Researcher: The target is a CBS domain-containing protein from Alteromonadaceae, and the binder is a minibinder of 85 residues.
Target sequence: MNINEIMSIDVKTCMPSSNLQDVAGLMWNNDCGAIPVVNELNIPLGIVTDRDIAMAAMLNQKPLWALTAAEIIQNQNLCSCQQNNSLQECLNMMKEEGVRRVIVTNADDTLAGIVSIGDVLAFTGNSISRGKKQAAQIKHEPVLSMLKHVSAHRMQPQQPLAQMEKNSE
Starting binder: DDERERLFSIFNRYINPRSDNYAAQAAAYVAFFLYRRSNRGGGGFSEEKKKFLDSLFDLLESKEPSEEDREKILDLFRELFRYRR

Predicted starting complex, target first:
Amino acid sequence: MNINEIMSIDVKTCMPSSNLQDVAGLMWNNDCGAIPVVNELNIPLGIVTDRDIAMAAMLNQKPLWALTAAEIIQNQNLCSCQQNNSLQECLNMMKEEGVRRVIVTNADDTLAGIVSIGDVLAFTGNSISRGKKQAAQIKHEPVLSMLKHVSAHRMQPQQPLAQMEKNSE
Amino acid sequence: DDERERLFSIFNRYINPRSDNYAAQAAAYVAFFLYRRSNRGGGGFSEEKKKFLDSLFDLLESKEPSEEDREKILDLFRELFRYRR
């Protein structure tokens, strides 16, 4: 099974010079949580997620319109697969890199789409309903293995501050 | 849905009119992140994360967040989401 059957296409993109408030606007207006950063040739350089926006807003004591996508991606390892790669190859990439999304490229390295854990799970759920039996042969084992791996790396939680705040009355 | 309307109201209060309260702006974007995770969760949205979102909505609706609030929000965010980059 190739990831081009699962990936999201018609993906909104931004440039390295795009400011983070505009990137968040793309997410809001298009109901998405990830925006690839591409150059003028549509070659992906990285990805900005809603989590990255939230962290940038929390860590920087300046407005998001003063921060750029370049600043987010400068320390990223770009995780990508080609659209004719197998689903298993893509899931292995997610597992090894600890990421929930992978950029999908064409043979010429231009952007083709994005695949996320949500896309895989939605495809699996869709395949079970309405008698799509051939698509229902997607093996759940690679997805479950990836989810278990990501969950096992969770850091030990500190005591929640919100709980302390509510109890101090 | 109710959470989307709350977030829209929060954005109109702190984001769209170019607020210079950066703690409120940060909190609003964290609420946006949590909202998206609650709607697209492939493995379920944990009770801890749901409580975080609820508390954040209550904060943003009741007062203007302070820089002290921002630090508390950041600490909780790190606790709940540190295990990956």

Modeller: Everything said here about structure or binding is computed; none of it has been measured.

Researcher: The starting binder is the first reference, then. The first step is L7I, in the binder's helix 1. How does it fare?

Modeller: L7I is a much poorer predicted binder than the reference, so L7 stays. In the reference, L7 lies against the target's W28, and the isoleucine still does. The binder's modelled pose shifts, but the contacts don't say why so mild a swap should cost so much. Leucine and isoleucine are equally greasy and differ only in shape, so shape may matter here, though that is a guess.

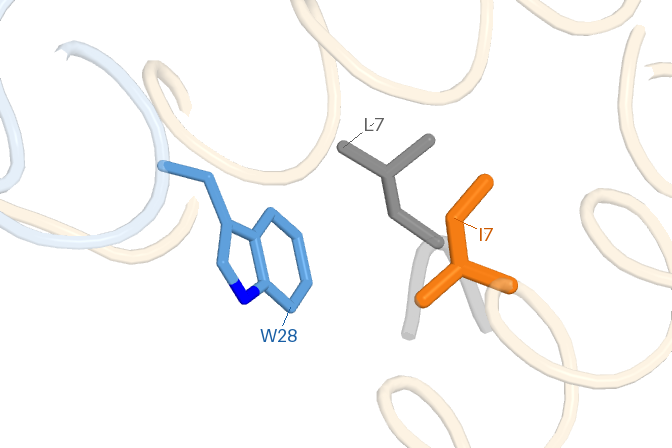
Close-up of L7I, with the old side chain in gray, the new one in orange and the target's W28 in blue. Throughout, dashed lines are the polar contacts of just the one model drawn; the text follows the consensus of the predictions, so the two can differ.

Researcher: Next is P65I, in the loop before helix 4. What does the isoleucine do?

Modeller: It is predicted to diminish binding severely, and the reference is unchanged. P65 has no lasting contact with the target, and with isoleucine the prediction doesn't settle on a trustworthy complex at all. That leaves no new contacts to compare. Proline is the more rigid residue, so it may help hold this loop in shape, but nothing at the interface confirms that.

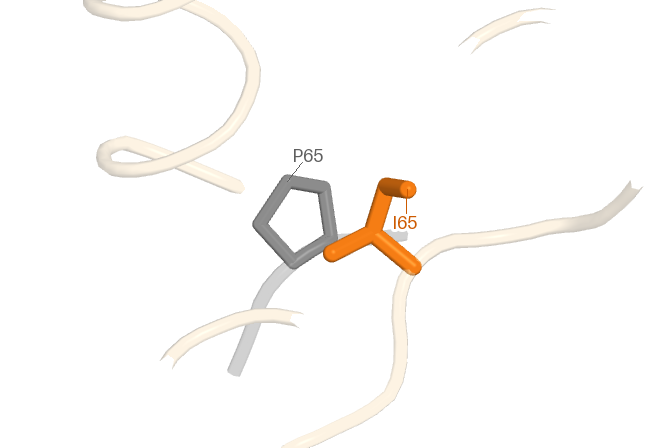
Close-up of P65I, where no target residue is close enough to be drawn.

Researcher: The third step goes back to helix 1 with F8R, a large aromatic side chain exchanged for a charged one. Does the binder tolerate it?

Modeller: F8R is a better predicted binder, and it becomes the new reference. F8 only grazes the target's W28, whereas R8 rests firmly against it. A positively charged side chain can interact well with an aromatic ring, which probably helps. The rest of the interface moves too. The backbones of N16 and P17 now hydrogen-bond to the target's Q21, and R18 packs against its W65. In exchange, Y29 loses the target's A57 and L64, and R36 loses a hydrogen bond to the backbone of C32.

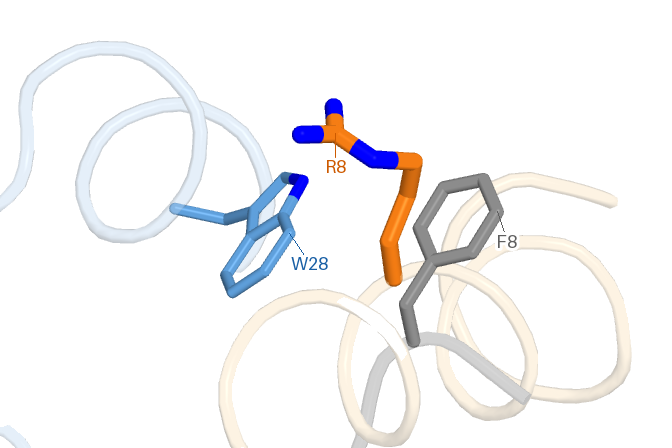
Close-up of F8R beside the target's W28.

Researcher: So R8 is carried forward. The next change is F33I, in helix 2. Is an aliphatic side chain enough there?

Modeller: Not according to the prediction: F33I is a poorer binder than the reference, and F33 is kept. Both side chains touch the target's D50 and R51, so the named contacts at this position survive. What goes missing is nearby, where A26 no longer meets the target's A57 and V30 no longer meets M58. R37 also ends up near the target's R100, and two positive charges repel. A smaller side chain without a ring may simply fill this spot less well.

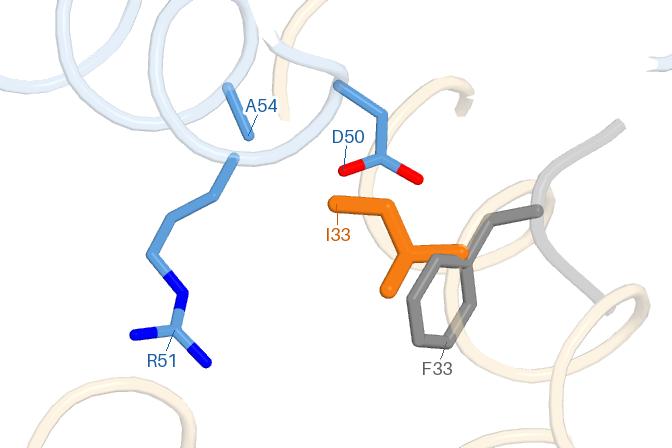
Close-up of F33I with the target's D50, R51 and A54.

Researcher: F11Y adds just one hydroxyl group, in helix 1. Does that matter?

Modeller: It does; the change is predicted to diminish binding, and F11 remains. Phenylalanine and tyrosine both pack on the target's W28. With tyrosine, though, R4 lets go of W28, the backbone of P17 loses its hydrogen bond to Q21, and R70 leaves Q61. The hydroxyl finds no listed partner on the target, so its polarity may be a cost without a return.

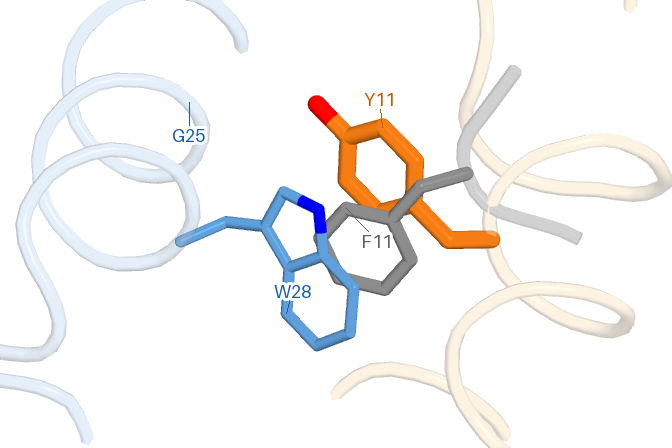
Close-up of F11Y with the target's G25 and W28.

Researcher: The same kind of swap comes up in helix 4, as F77Y. Does the hydroxyl find a partner this time?

Modeller: It does, yet F77Y is a much poorer predicted binder, so the reference keeps F77. Y77 gains a hydrogen bond to the target's R51 and still packs on M55 and M58, as F77 does. Meanwhile the loop after helix 1 comes away: the backbones of N16 and P17 lose their hydrogen bonds to Q21, and that of S19 loses its bond to W65. One plausible reason is that a polar group sits badly beside two methionines, and a single new hydrogen bond doesn't make up for it.

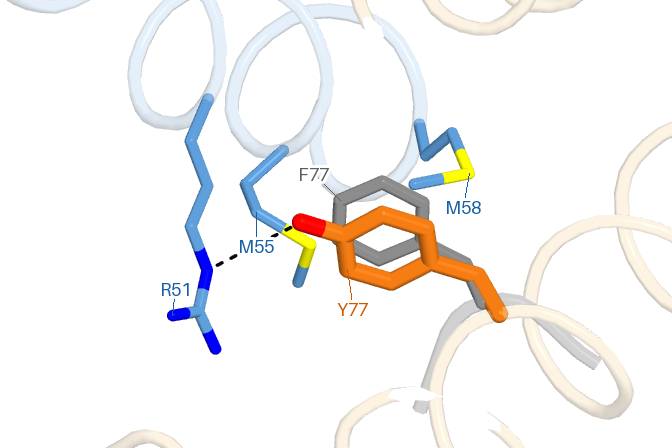
Close-up of F77Y with the target's R51, M55 and M58, the old binder laid onto the new pose.

Researcher: One position along is R78F. Does a greasy ring find something to hold?

Modeller: It finds the target's L59, but the design is still a much poorer predicted binder and isn't carried forward. R78 only skims L59, while F78 packs on it properly. Against that gain, the backbones of N16, P17 and S19 again lose their hydrogen bonds to the target's Q21 and W65. The bulky ring may push the binder out of its preferred position, though the contacts can't prove it.

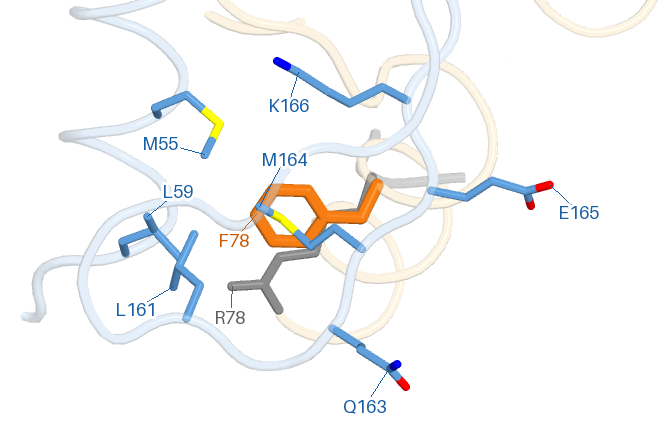
Close-up of R78F with the target's M55, L59, L161, Q163, M164, E165 and K166.

Researcher: Now the loop between helices 1 and 2, with S19D. What does a negative charge do there?

Modeller: S19D is predicted to diminish binding by a wide margin, so S19 stays. In the reference, the backbone of S19 hydrogen-bonds to the target's W65. With aspartate that bond is gone, and the residue hardly meets W65. The bonds from N16 and P17 to Q21 disappear as well, and R8 leaves W28. The added charge, which gains no listed partner on the target, may unsettle the loop.

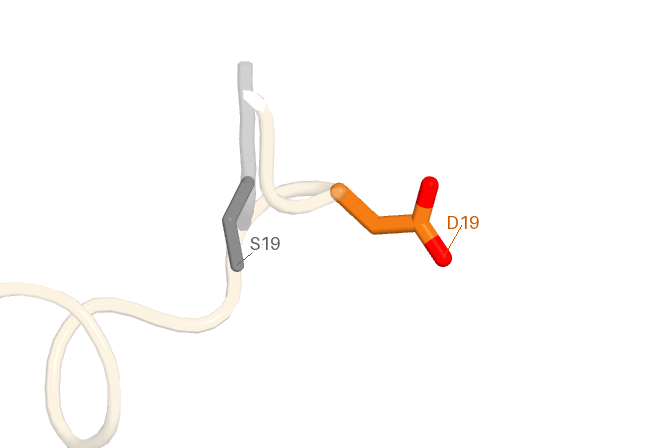
Close-up of S19D, the old binder laid onto the new pose, where no target residue is close enough to be drawn.

Researcher: Position 78 comes up again, this time as R78S. What happens with a small polar side chain?

Modeller: Predicted binding stays about level with the reference, and since there is no gain, R78 is kept. Serine has no lasting contact with the target, but the arginine has only a glancing one with L59, so little is given up. The backbone hydrogen bond from N16 to Q21 is lost too, apparently at no real cost. Together with R78F, this suggests that the arginine isn't essential and that the trouble with phenylalanine comes from the ring itself.

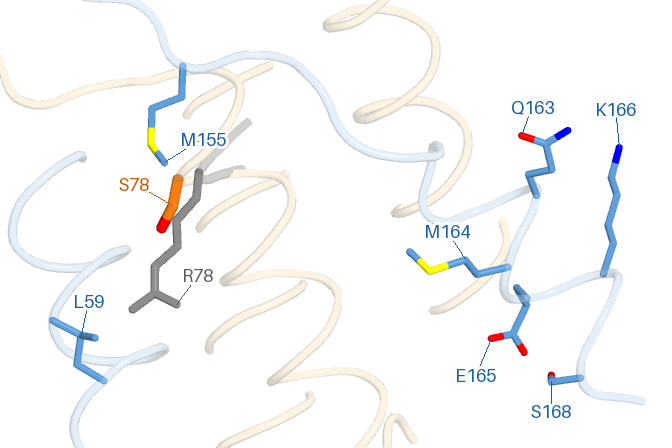
Close-up of R78S with the target's L59, M155, Q163, M164, E165, K166 and S168.

Researcher: R18F puts an aromatic residue in the loop, where the target offers W65. Do the two rings meet?

Modeller: They don't, and R18F is a poorer predicted binder; the reference keeps R18. The arginine packs on W65, while the phenylalanine has no steady contact with the target at all. R8 also leaves W28, and the backbone bonds from N16 and P17 to Q21 are lost. Y29 regains A57 and L64, but that isn't enough. A large greasy side chain left without a partner is a likely burden.

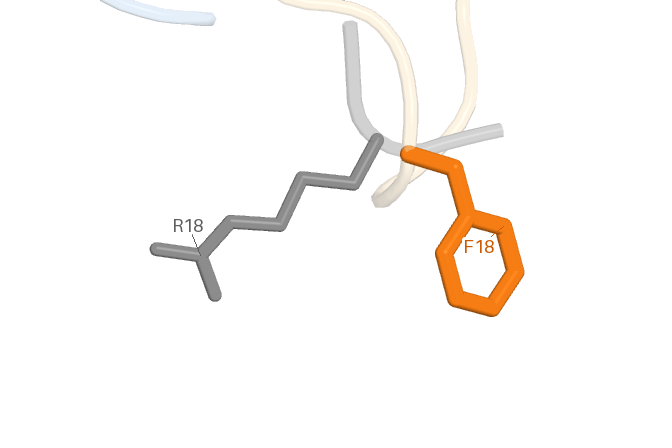
Close-up of R18F, the old binder laid onto the new pose, where no target residue is close enough to be drawn.

Researcher: Near the end of helix 1, I15W brings in a much larger side chain. Is there room for it?

Modeller: Probably not: I15W is a much poorer predicted binder, and I15 stays. The isoleucine lightly touches the target's Q21, A24 and L64. The tryptophan packs on Q21 alone, and R4 and L7 both lose W28. The extra bulk seems to win one contact by disturbing others along the same helix.

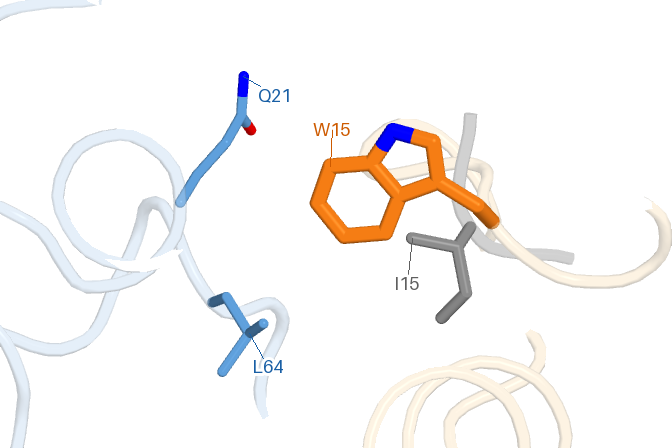
Close-up of I15W with the target's Q21 and L64, the old binder laid onto the new pose.

Researcher: Q25A trims a side chain in helix 2. How much does the glutamine contribute?

Modeller: A great deal, it seems, as Q25A is predicted to diminish binding strongly. Q25 remains in the reference, where its side chain hydrogen-bonds to the backbone of the target's L64 and packs on P63 and L64. Alanine does none of this, being too short and having no polar group to offer. Other bonds vanish too: those from the backbones of P17 and S19, and one between E67 and the target's Q61.

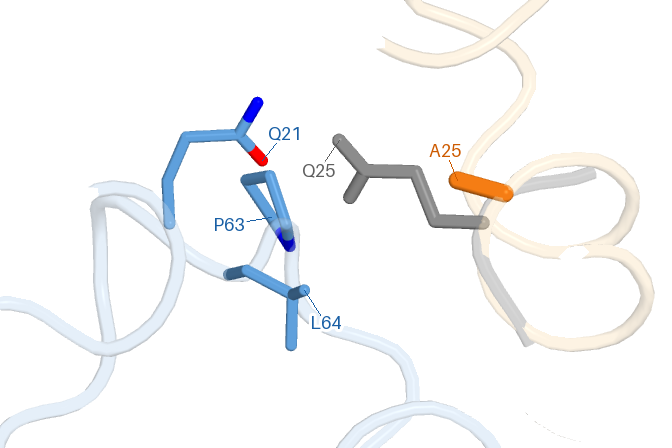
Close-up of Q25A with the target's Q21, P63 and L64.

Researcher: And Q25P, at the same position?

Modeller: It is also a much poorer predicted binder, and Q25 is kept again. Here the prediction gives no complex that can be trusted, so there are no new contacts to read. Like alanine, proline can't replace the glutamine's hydrogen bond, and it also tends to disrupt a helix.

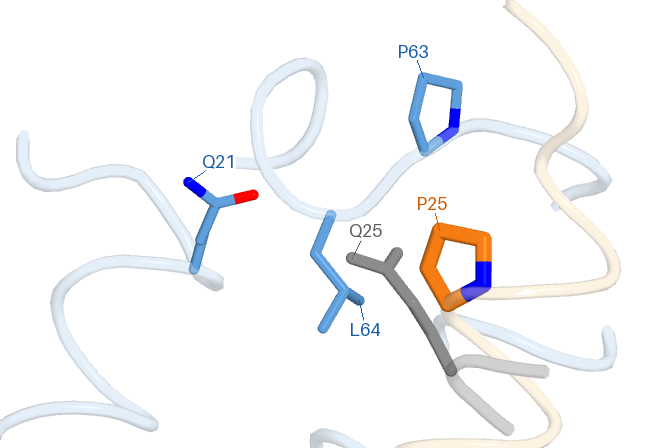
Close-up of Q25P with the target's Q21, P63 and L64.

Researcher: R70L, in helix 4, replaces a charge with a greasy side chain. Does it hold on to the target?

Modeller: Only in part; R70L is a poorer predicted binder, and R70 stays. The arginine's side chain hydrogen-bonds to the backbone of M58 and packs on M58 and Q61. Leucine keeps the contact with M58 but can't form the hydrogen bond, which is the likeliest loss to matter. The backbone bonds from N16, P17 and S19 go as well, while R36 regains its bond to the backbone of C32.

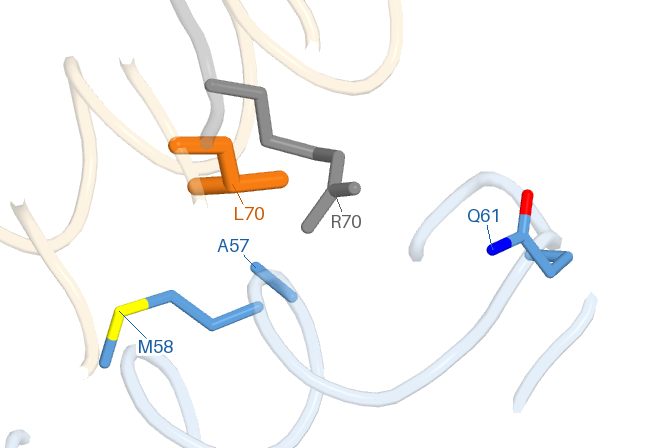
Close-up of R70L with the target's A57, M58 and Q61.

Researcher: The next step is Y29M, in the middle of helix 2. What does methionine change?

Modeller: It is predicted to boost binding, and M29 joins R8 in the reference. Y29 packs on the target's A24, M27, D50, I53 and A54. M29 keeps A24, I53 and A54, gives up M27 and D50, and picks up L64. A flexible, nonpolar side chain plausibly suits this mostly greasy patch better. Elsewhere, D20 gains a hydrogen bond to W65, and R36 and R37 no longer crowd the target's R101. The N16 bond to Q21 is lost, so the gain can't be pinned on residue 29's own contacts alone.

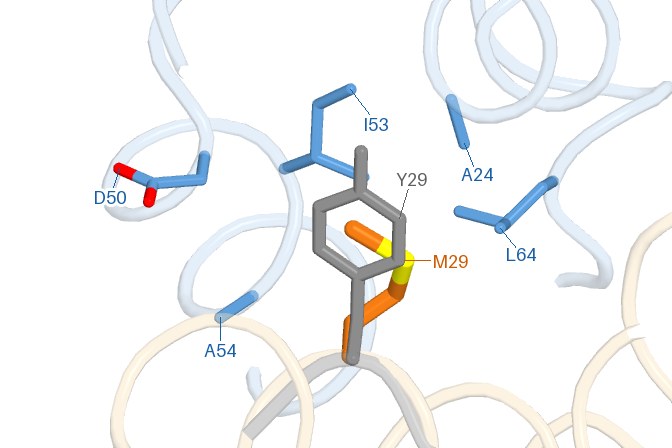
Close-up of Y29M with the target's A24, D50, I53, A54 and L64, the old binder laid onto the new pose.

Researcher: Where does that leave the design?

Modeller: That was the last step, so the best design is the starting binder with F8R and Y29M. It is a far better predicted binder than the start, and its modelled interface is a confident one.
Final binder: DDERERLRSIFNRYINPRSDNYAAQAAAMVAFFLYRRSNRGGGGFSEEKKKFLDSLFDLLESKEPSEEDREKILDLFRELFRYRR

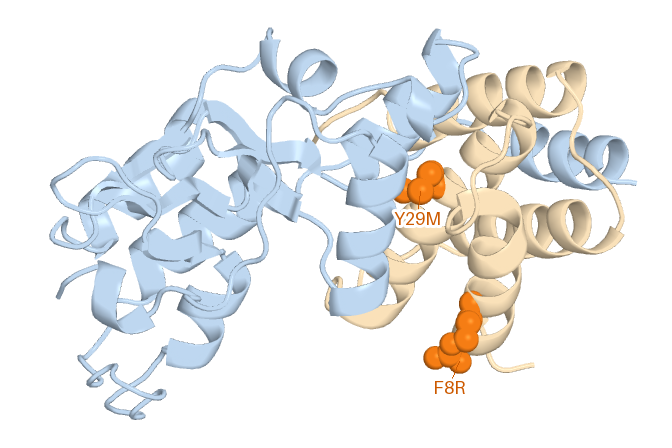
The whole final complex, with the target in pale blue, the binder in pale orange and the side chains that differ from the start as orange spheres.

Researcher: What, then, does this target want from a binder?

Modeller: The predictions favor a helix 1 that covers the target's W28 with L7, R8 and F11. Arginine does better than phenylalanine at 8, while 7 and 11 are best left alone, since even close relatives do worse there.

In helix 2, position 25 needs a side chain that can hydrogen-bond to the backbone of L64, as glutamine does; alanine and proline both fail. Position 29 favors flexible, nonpolar methionine over tyrosine, and 33 favors phenylalanine over isoleucine. R36 and R37 form salt bridges with the target's acidic D31 and D50 in the final model, which makes sense by charge, although neither was varied.

In helix 4, R70 should keep its hydrogen bond to the backbone of M58, and F77 should stay free of a hydroxyl. Position 78 accepts arginine or serine but not phenylalanine.

The loop at 18 and 19 favors arginine and serine, next to W65. What to avoid is extra bulk at 15, a negative charge at 19 and isoleucine at 65, though the reason for that last one remains unclear. Many of the poorer designs also lose backbone hydrogen bonds from the loop to Q21 or W65. Those losses always come with other shifts, and the N16 bond, at least, seems dispensable.